# Reading the interface of a minibinder for S-ribosylhomocysteine lyase

The starting design is a 67-residue minibinder that lays its three helices against helices, strands and loops of S-ribosylhomocysteine lyase from Actinomycetes. Every structure here, like every gain, loss or neutral result, is computed rather than measured.

Target sequence: MTDTPQKMNVESFNLDHRAVAAPFVRIADRKELPGGDVLVKYDVRFKQPNVEHLEMPTVHSLEHMLAEHLRNHTDALIDFSPMGCQTGFYALMLNVETEDFLEILEKGLNDVLNATEVPAANEVQCGWGESHSLEGAKEAARELLSKRAEWNQVMAA

Starting design: QRTYDFRTRAEREEGRADLLAIFRRREGPDYDPKHLDRYFDILPAEALAIIVAEVQAFDAANRALFQ

Computed backbone of the complex, before any changes:
């Protein structure tokens, strides 16, 4: 059923306005680099675009937590960054195909559930305008994990 | 943002320092830089330039979001 081999689909213009069903994980961009390495940008989508969004403290905490925690499970994470719309994140990966990325992401999200603090949530660095939410990050991680089987089903059924 | 060629050791060291600063600010003092060493010691110059540009673009967007 959902075990069909995934092929890269680079349809950035079409996806933004298609009937997608969050949460999902998809390839947003794929590039073969000089020298043969493959750079893949994954769209990790937590909330339905134009319907919901994560609260900023949750986004900020997930950014810090997943950037650190994913590196515990792979040497191939280059960067992890939130989307401006607050519905998800991009993960920039080197030589990691989708099925392997899904396993890495699952492990990182479980680390979020087990964490007792947010990395680098230093009050001195943030000033008074920034905040974090460990519990918000855990709730978002729990929700995404609860739908693990659906992550590679981008379009609404 | 500076444009790097990465054909010299000096440019590689500067690019590495730039990325280290980005990741340490976000991930904290426990960030392990060993994969940066892998990138900057092993990858071809042209591939490294593309990767560094992508990280810098993410950093710029991130900073704009959390101001």
């Amino acid at each position: 059923m959902t075990d069909t081999p995934q092929k890269m689909n680079v349809e950035s213009f079409n996806l933004d306005h298609r009937a997608v069903a969050a949460p999902f994980v998809r390839i947003a961009d794929r590039k073969e680099l000089p020298g043969g390495d493959v750079l893949v940008k994954y769209d990790v989508r937590f909330k339905q675009p134009n319907v919901e969004h994560l609260e900023m403290p949750t986004v900020h905490s997930l950014e810090h937590m997943l950037a650190e925690h994913l590196r515990n499970h792979t040497d191939a994470l280059i960067d992890f960054s939130p989307m401006g719309c607050q519905t998800g994140f991009y993960a920039l990966m080197l030589n990691v195909e989708t099925e392997d990325f899904l396993e890495i992401l699952e492990k990182g999200l479980n680390d979020v559930l087990n964490a007792t603090e947010v990395p680098a949530a230093n009050e001195v660095q943030c000033g008074w305008g920034e905040s974090h939410s460990l519990e918000g990050a855990k709730e978002a991680a729990r929700e995404l994990l609860s739908k693990r089987a659906e992550w590679n089903q981008v379009m609404a059924a | 943002q500076r444009t790097y060629d990465f054909r010299t050791r000096a440019e590689r060291e500067e690019g590495r320092a730039d990325l280290l600063a980005i990741f340490r600010r976000r991930e904290g003092p426990d960030y392990d830089p060993k994969h940066l060493d892998r990138y900057f010691d092993i990858l071809p110059a042209e591939a490294l330039a593309i990767i560094v540009a992508e990280v810098q673009a993410f950093d710029a967007a991130n900073r704009a979001l959390f101001q």

On the binder's first helix, Arg26 forms salt bridges with target Glu63 and Asp79, while Glu27 pairs with target Arg71. His35, on the second helix, also meets that arginine. The long third helix runs from target Leu33 and Pro34, across the strands, to a patch around target Met56, His60 and Pro82.

All changes are to the binder. Each variant is built from the running best, initially the starting design, and compared with it.

## The ends of the third helix and the acidic patch

The first variant changes alanine 47 to isoleucine and phenylalanine 66 to asparagine. The predicted effect is strongly negative. Ala47 rests against target Leu33, while Phe66, at the opposite end of the third helix, covers target Met56, Val59, His60, Glu63 and Pro82. The variant has no reliable bound structure. Isoleucine may crowd its site, and a small polar amide may be a poor substitute for a ring, but the two effects cannot be separated.

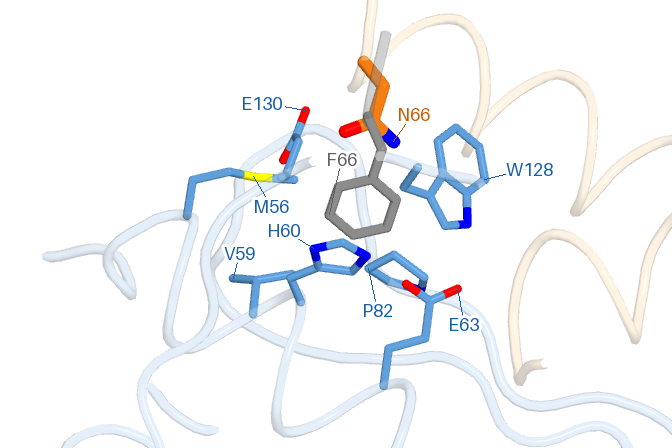
Phenylalanine 66 to asparagine, with the old side chain gray, the new one orange, and target residues including Met56, His60 and Pro82 blue. Each close-up shows one of several predicted models, with close polar atoms joined by dashes; a bond that most other predictions lack is treated as absent in the text.

Changing glutamate 46 to methionine and alanine 47 to tyrosine is heavily disfavored by the calculation. The original residues lie against target Pro34 and Leu33, respectively, and their replacements cannot be placed with confidence. Alanine lets a helix approach a surface closely, so a lack of room for tyrosine is one possible cause.

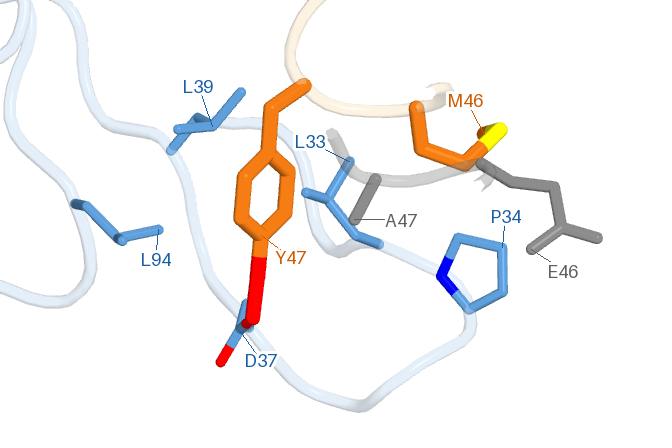
Glutamate 46 to methionine and alanine 47 to tyrosine, near target Leu33, Pro34 and Asp37.

Arginine 26 to methionine, paired with glutamate 54 to aspartate, is expected to reduce affinity sharply. Besides its salt bridges, Arg26 hydrogen-bonds to the backbone of target Phe80, while Glu54, midway along the third helix, pairs with target Lys31 and Lys41. No dependable complex emerges. Methionine removes a charge and aspartate shortens the reach of another, so either set of salt bridges could suffer.

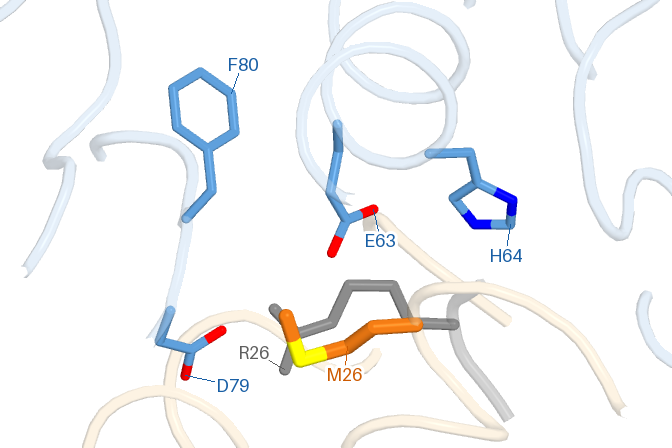
Arginine 26 to methionine, overlaid on the earlier design's pose beside target Glu63, His64, Asp79 and Phe80.

For glutamate 46 to tryptophan alone, the predicted effect is large and negative. Glu46 simply leans on target Pro34, yet with the bulky indole in its place the binding arrangement becomes uncertain. That modest original contact does not explain so large a loss.

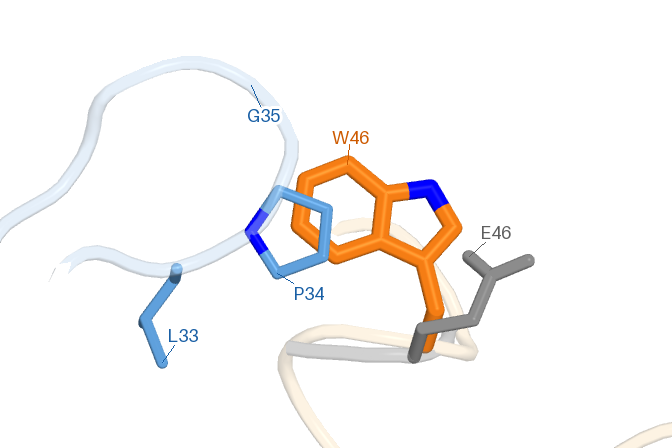
Glutamate 46 to tryptophan beside target Leu33, Pro34 and Gly35.

The calculation strongly disfavors arginine 26 to isoleucine. With no trustworthy structure for the variant, the explanation must be inferred from the old contacts: a short, branched hydrocarbon cannot pair with target Glu63 and Asp79 as arginine does. Since nothing else changes, this loss can be assigned to position 26.

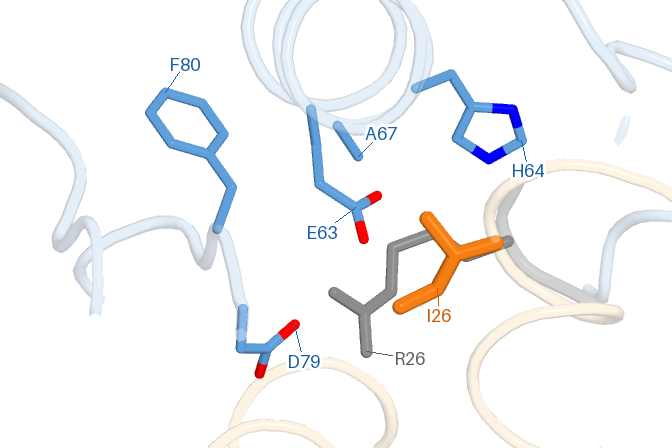
Arginine 26 to isoleucine among target Glu63, His64, Ala67, Asp79 and Phe80.

Histidine 35 to isoleucine, alanine 47 to phenylalanine and isoleucine 51 to tryptophan are together expected to reduce affinity greatly. His35 hydrogen-bonds to target Arg71, which an isoleucine side chain cannot do. Ala47 and Ile51 both touch target Leu33, with Ile51 also reaching target Ile78. Large rings one helical turn apart may overfill this space, although the variant's placement is too uncertain to tell.

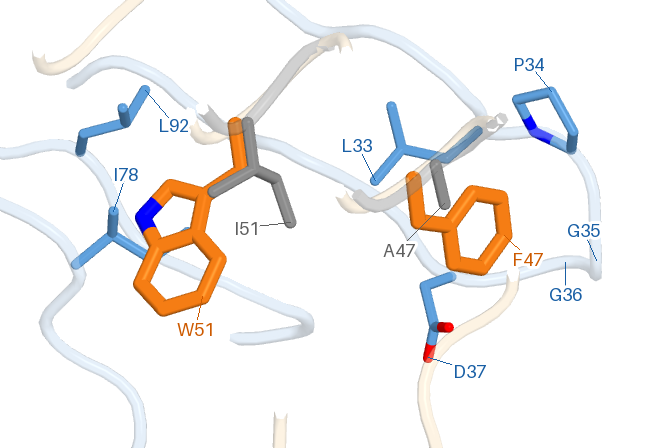
Alanine 47 to phenylalanine and isoleucine 51 to tryptophan, overlaid on the earlier pose near target Leu33, Pro34 and Ile78.

Another variant changes arginine 38 to tyrosine, leucine 65 to arginine and phenylalanine 66 to arginine. Its predicted effect is severely negative. Arg38 only grazes target Asp75, whereas Leu65 and Phe66 both cover target Met56 and Pro82. No convincing bound structure results, perhaps because adjacent positive charges are costly to bury against nonpolar side chains.

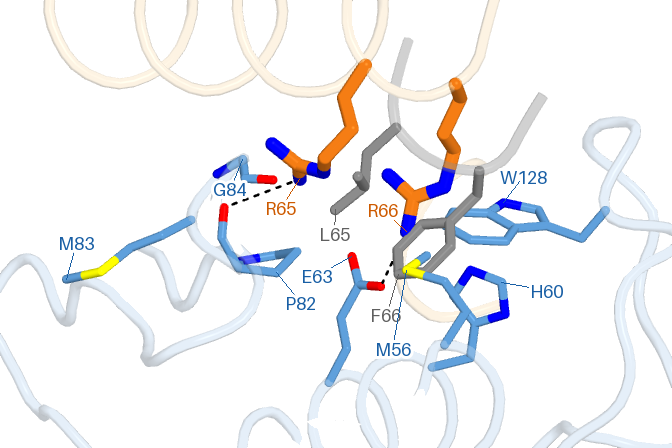
Leucine 65 and phenylalanine 66 each changed to arginine, near target Met56, His60, Glu63 and Pro82.

Glutamate 46 to isoleucine is strongly disfavored by the calculation. Whether the contact with target Pro34 survives is unclear, as the binder cannot be positioned reliably. Methionine, tryptophan and isoleucine all trade an acid for a hydrophobic group here, which suggests that charge or polarity matters in a way the contacts do not reveal. The starting design remains the running best.

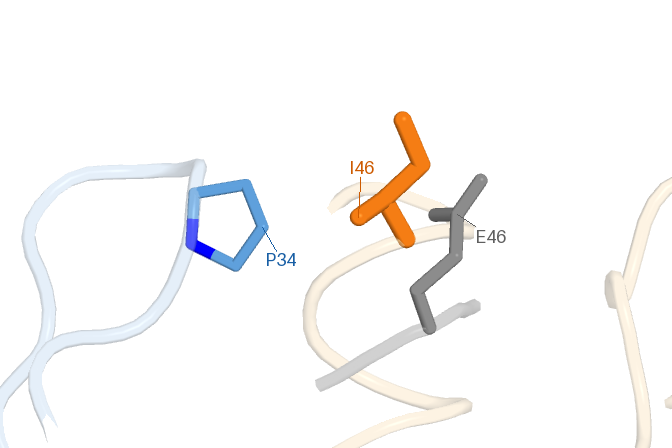
Glutamate 46 to isoleucine next to target Pro34.

## Around target Arg71 and Met56

Histidine 35 to tyrosine is expected to enhance affinity. Where histidine touches and hydrogen-bonds to target Arg71, tyrosine lies against target Asp75. Nearby, binder Tyr31 gains hydrogen bonds to target Arg71 and the backbone of target Ala67, while binder Arg26 and Glu27 lose some packing and Glu27 approaches the like charge of target Glu63. The benefit may therefore reflect a local rearrangement as much as the larger ring itself. Tyr35 is carried forward in the new running best.

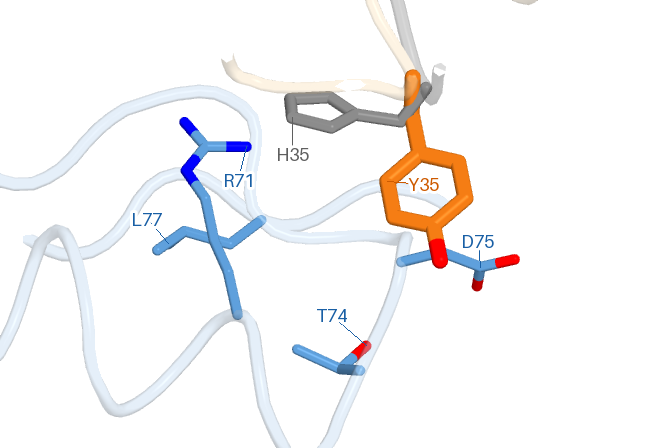
Histidine 35 to tyrosine with target Arg71, Thr74, Asp75 and Leu77.

Phenylalanine 66 to alanine has a large negative predicted effect. The ring spans target Met56, Val59, His60 and Pro82, whereas alanine makes no lasting contact. The new hydrogen bonds of binder Tyr31 disappear too. Trimming a side chain to a methyl group shows what the rest of it contributes, and here the ring appears to anchor the end of the helix.

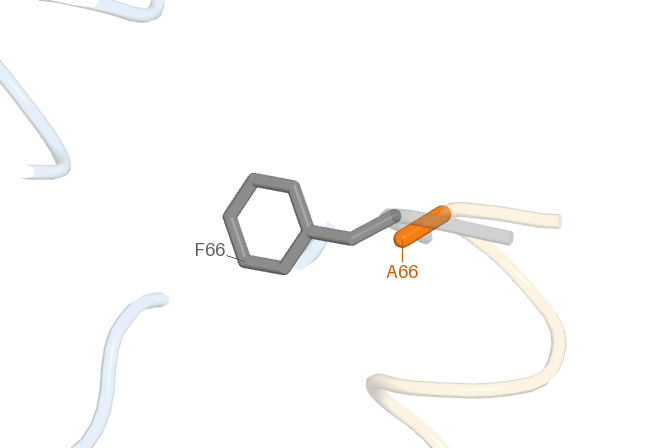
Phenylalanine 66 to alanine, with the old binder laid onto the new pose and no target residue near enough to draw.

The combination of isoleucine 50 to alanine and phenylalanine 66 to tyrosine is disfavored by the calculation. Ala50 still touches target Leu33, and Tyr66 keeps target Met56, His60 and Pro82 but loses Val59. The loss is milder than with alanine at 66, consistent with a ring preserving much of the packing. Either the added hydroxyl or the smaller residue at 50 could be responsible.

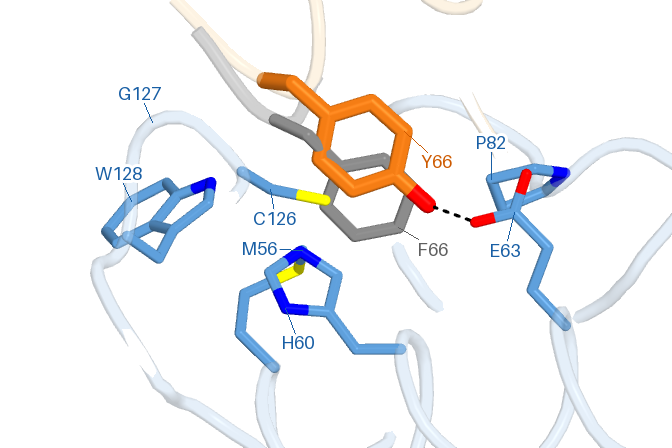
Phenylalanine 66 to tyrosine near target Met56, His60, Glu63 and Pro82.

With tyrosine 31 to phenylalanine and tyrosine 35 to arginine, the predicted effect is about neutral. Phe31, in a binder loop, loses the tyrosine's hydrogen bonds and instead rests on target Arg71. Arg35 bonds to that residue's backbone and forms a salt bridge with target Asp75, while binder Glu27 regains its pairing with target Arg71. Gains and losses seem to cancel, and the running best keeps both tyrosines.

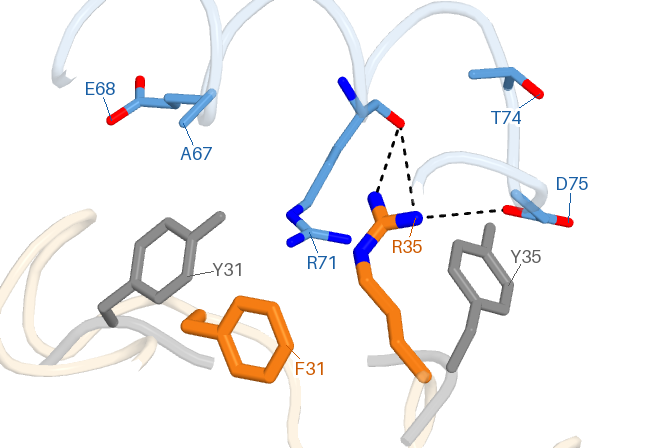
Tyrosine 31 to phenylalanine and tyrosine 35 to arginine around target Ala67, Arg71 and Asp75.

## The target's strands and their surroundings

Valine 55 to phenylalanine is expected to reduce affinity substantially. Val55 sits in the middle of the third helix against target Asp79, and the variant yields no credible bound arrangement. A plausible reading is that the ring cannot fit between helix and strand.

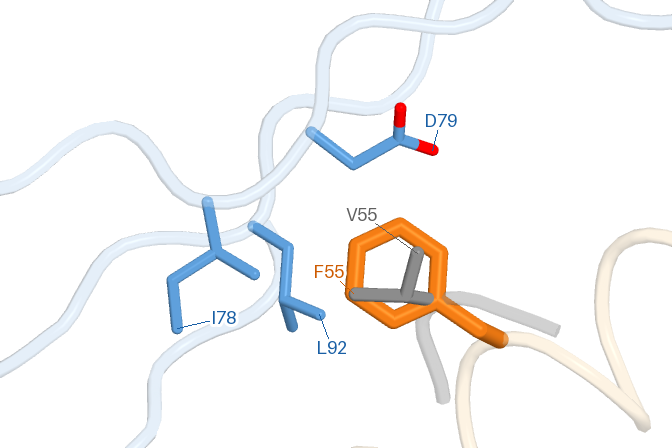
Valine 55 to phenylalanine facing target Ile78, Asp79 and Leu92.

The calculation favors phenylalanine 58 to methionine together with alanine 61 to glutamate. Flexible Met58 retains the ring's contacts with target Lys41, Asp79, Tyr90 and Leu92, giving up Phe80 and Ser81. Ala61 has no persistent partner, but Glu61 reaches the target loop at Met83 and Gly84 and hydrogen-bonds to the glycine's backbone. Binder Arg26 also gains a hydrogen bond to target Ser81. The wider footprint may help, though neither change is tested alone. Both join the running best.

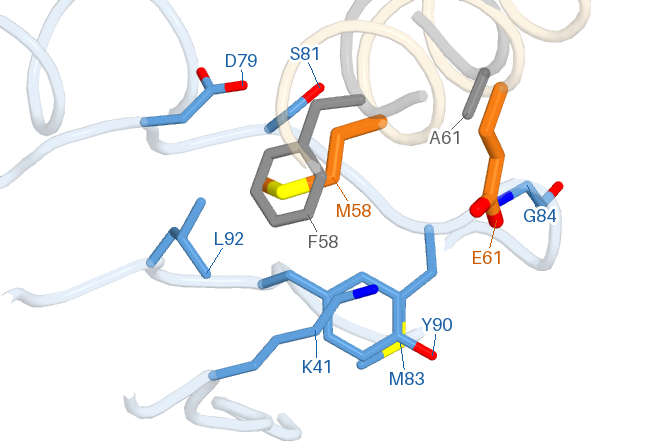
Phenylalanine 58 to methionine and alanine 61 to glutamate, with target residues including Lys41, Met83, Gly84 and Tyr90.

For glutamate 54 to tryptophan with phenylalanine 66 to arginine, the predicted effect is strongly negative. Trp54 spreads over target Asp29, Lys31, Leu39, Lys41 and Leu92 but forfeits the salt bridge to Lys41. Arg66 replaces aromatic packing with a hydrogen bond to target His60 and salt bridges to target Glu63 and Glu130. These new contacts apparently do not repay those lost, possibly because charged groups must shed water to form them.

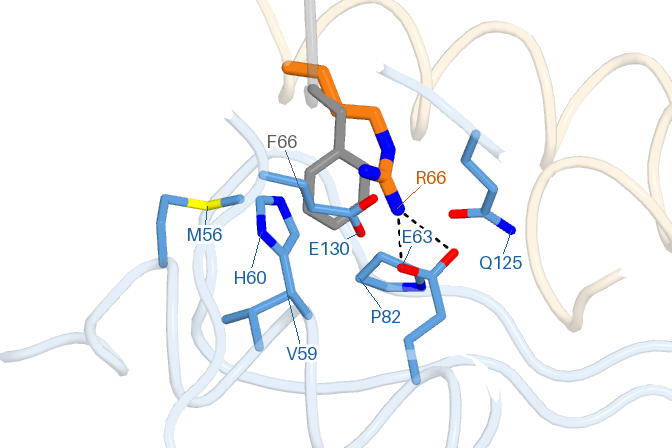
Phenylalanine 66 to arginine among target Met56, His60, Glu63 and Glu130.

Changing arginine 26 to glutamate and glutamate 27 to proline is expected to reduce affinity greatly. Glu26 puts a negative charge beside target Glu63 and Asp79, where arginine offers a complementary one. Pro27 touches target Glu63 but loses the salt bridge to target Arg71. Repulsion and proline's tendency to disrupt helices may both contribute.

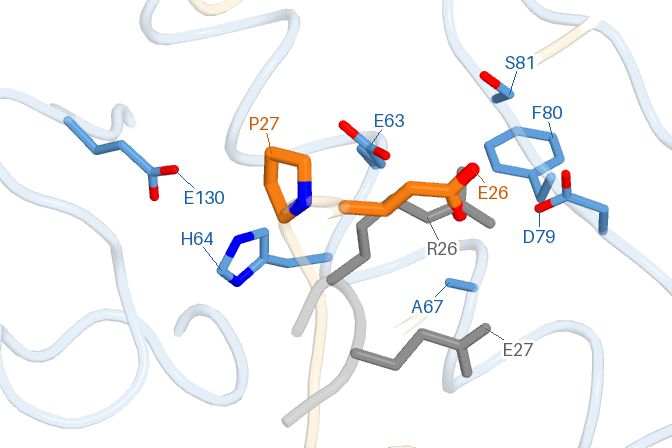
Arginine 26 to glutamate and glutamate 27 to proline near target Glu63, Ala67 and Asp79.

Arginine 26 to glutamate, methionine 58 to serine and phenylalanine 66 to threonine are jointly disfavored by a wide margin in the calculation. Glu26 again faces the target's acids. Ser58 merely brushes target Lys41 and Ser81, abandoning methionine's packing on the strands, and Thr66 has no stable hold on the patch that phenylalanine covers. Any of these could be costly.

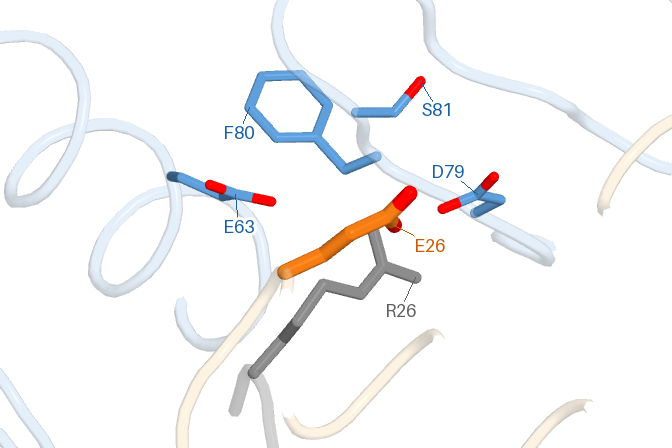
Arginine 26 to glutamate beside target Glu63, Asp79, Phe80 and Ser81.

Isoleucine 42 to arginine, isoleucine 51 to leucine and asparagine 62 to histidine together have a positive predicted effect. On the second helix, Ile42 has no regular partner, whereas Arg42 forms a salt bridge with target Asp37. Leu51 keeps target Leu39 and Ile78 but releases Leu33. His62 preserves the hydrogen bond to target Glu63, loses the one to Ser81 and rests on Pro82, while binder Phe66 withdraws from target Glu63 and Pro82. The added charge pair is a plausible contributor, but no single change can take the credit. All three are kept.

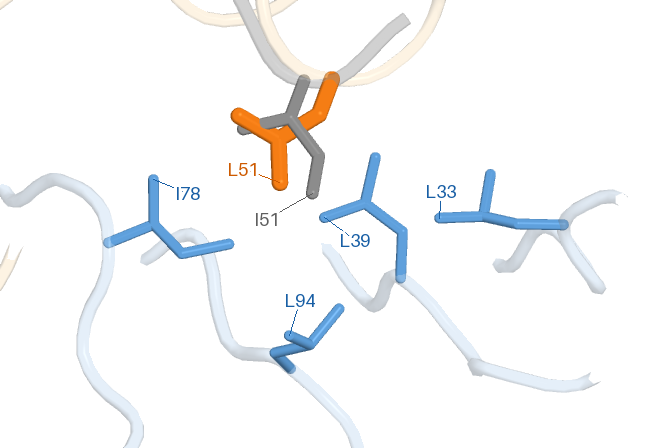
Isoleucine 51 to leucine among target Leu33, Leu39, Ile78 and Leu94.

## The interface as a whole

The best design overall carries Tyr35, Arg42, Leu51, Met58, Glu61 and His62. The calculation favors it strongly over the start, and its interface is predicted with confidence.

Final design: QRTYDFRTRAEREEGRADLLAIFRRREGPDYDPKYLDRYFDRLPAEALAILVAEVQAMDAEHRALFQ

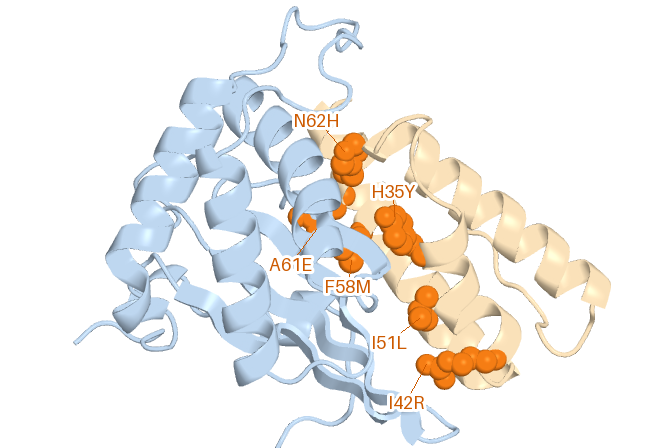
The final complex, with the target pale blue, the binder pale orange and side chains that differ from the start as orange spheres.

The predictions favor a binder with arginine at 26, facing the acidic patch around target Asp79, and phenylalanine at 66, against target Met56 and His60. Single changes support both, as they support tyrosine over histidine at 35 and, for less obvious reasons, glutamate at 46. Along the target's strands, the preferred side chains are nonpolar and modest in size: valine at 55 and, judging from combined changes, alanine at 47, leucine at 51 and methionine at 58. Combined changes also point to polar partners for the target's charges and exposed backbone, with binder Arg42 meeting target Asp37, Glu54 meeting target Lys41, Glu61 meeting target Gly84 and His62 meeting target Glu63.

The same predictions argue against large rings at 47, 51, 54 and 55, hydrophobic replacements at 46, a neutral or acidic residue at 26, and small or charged residues at 66.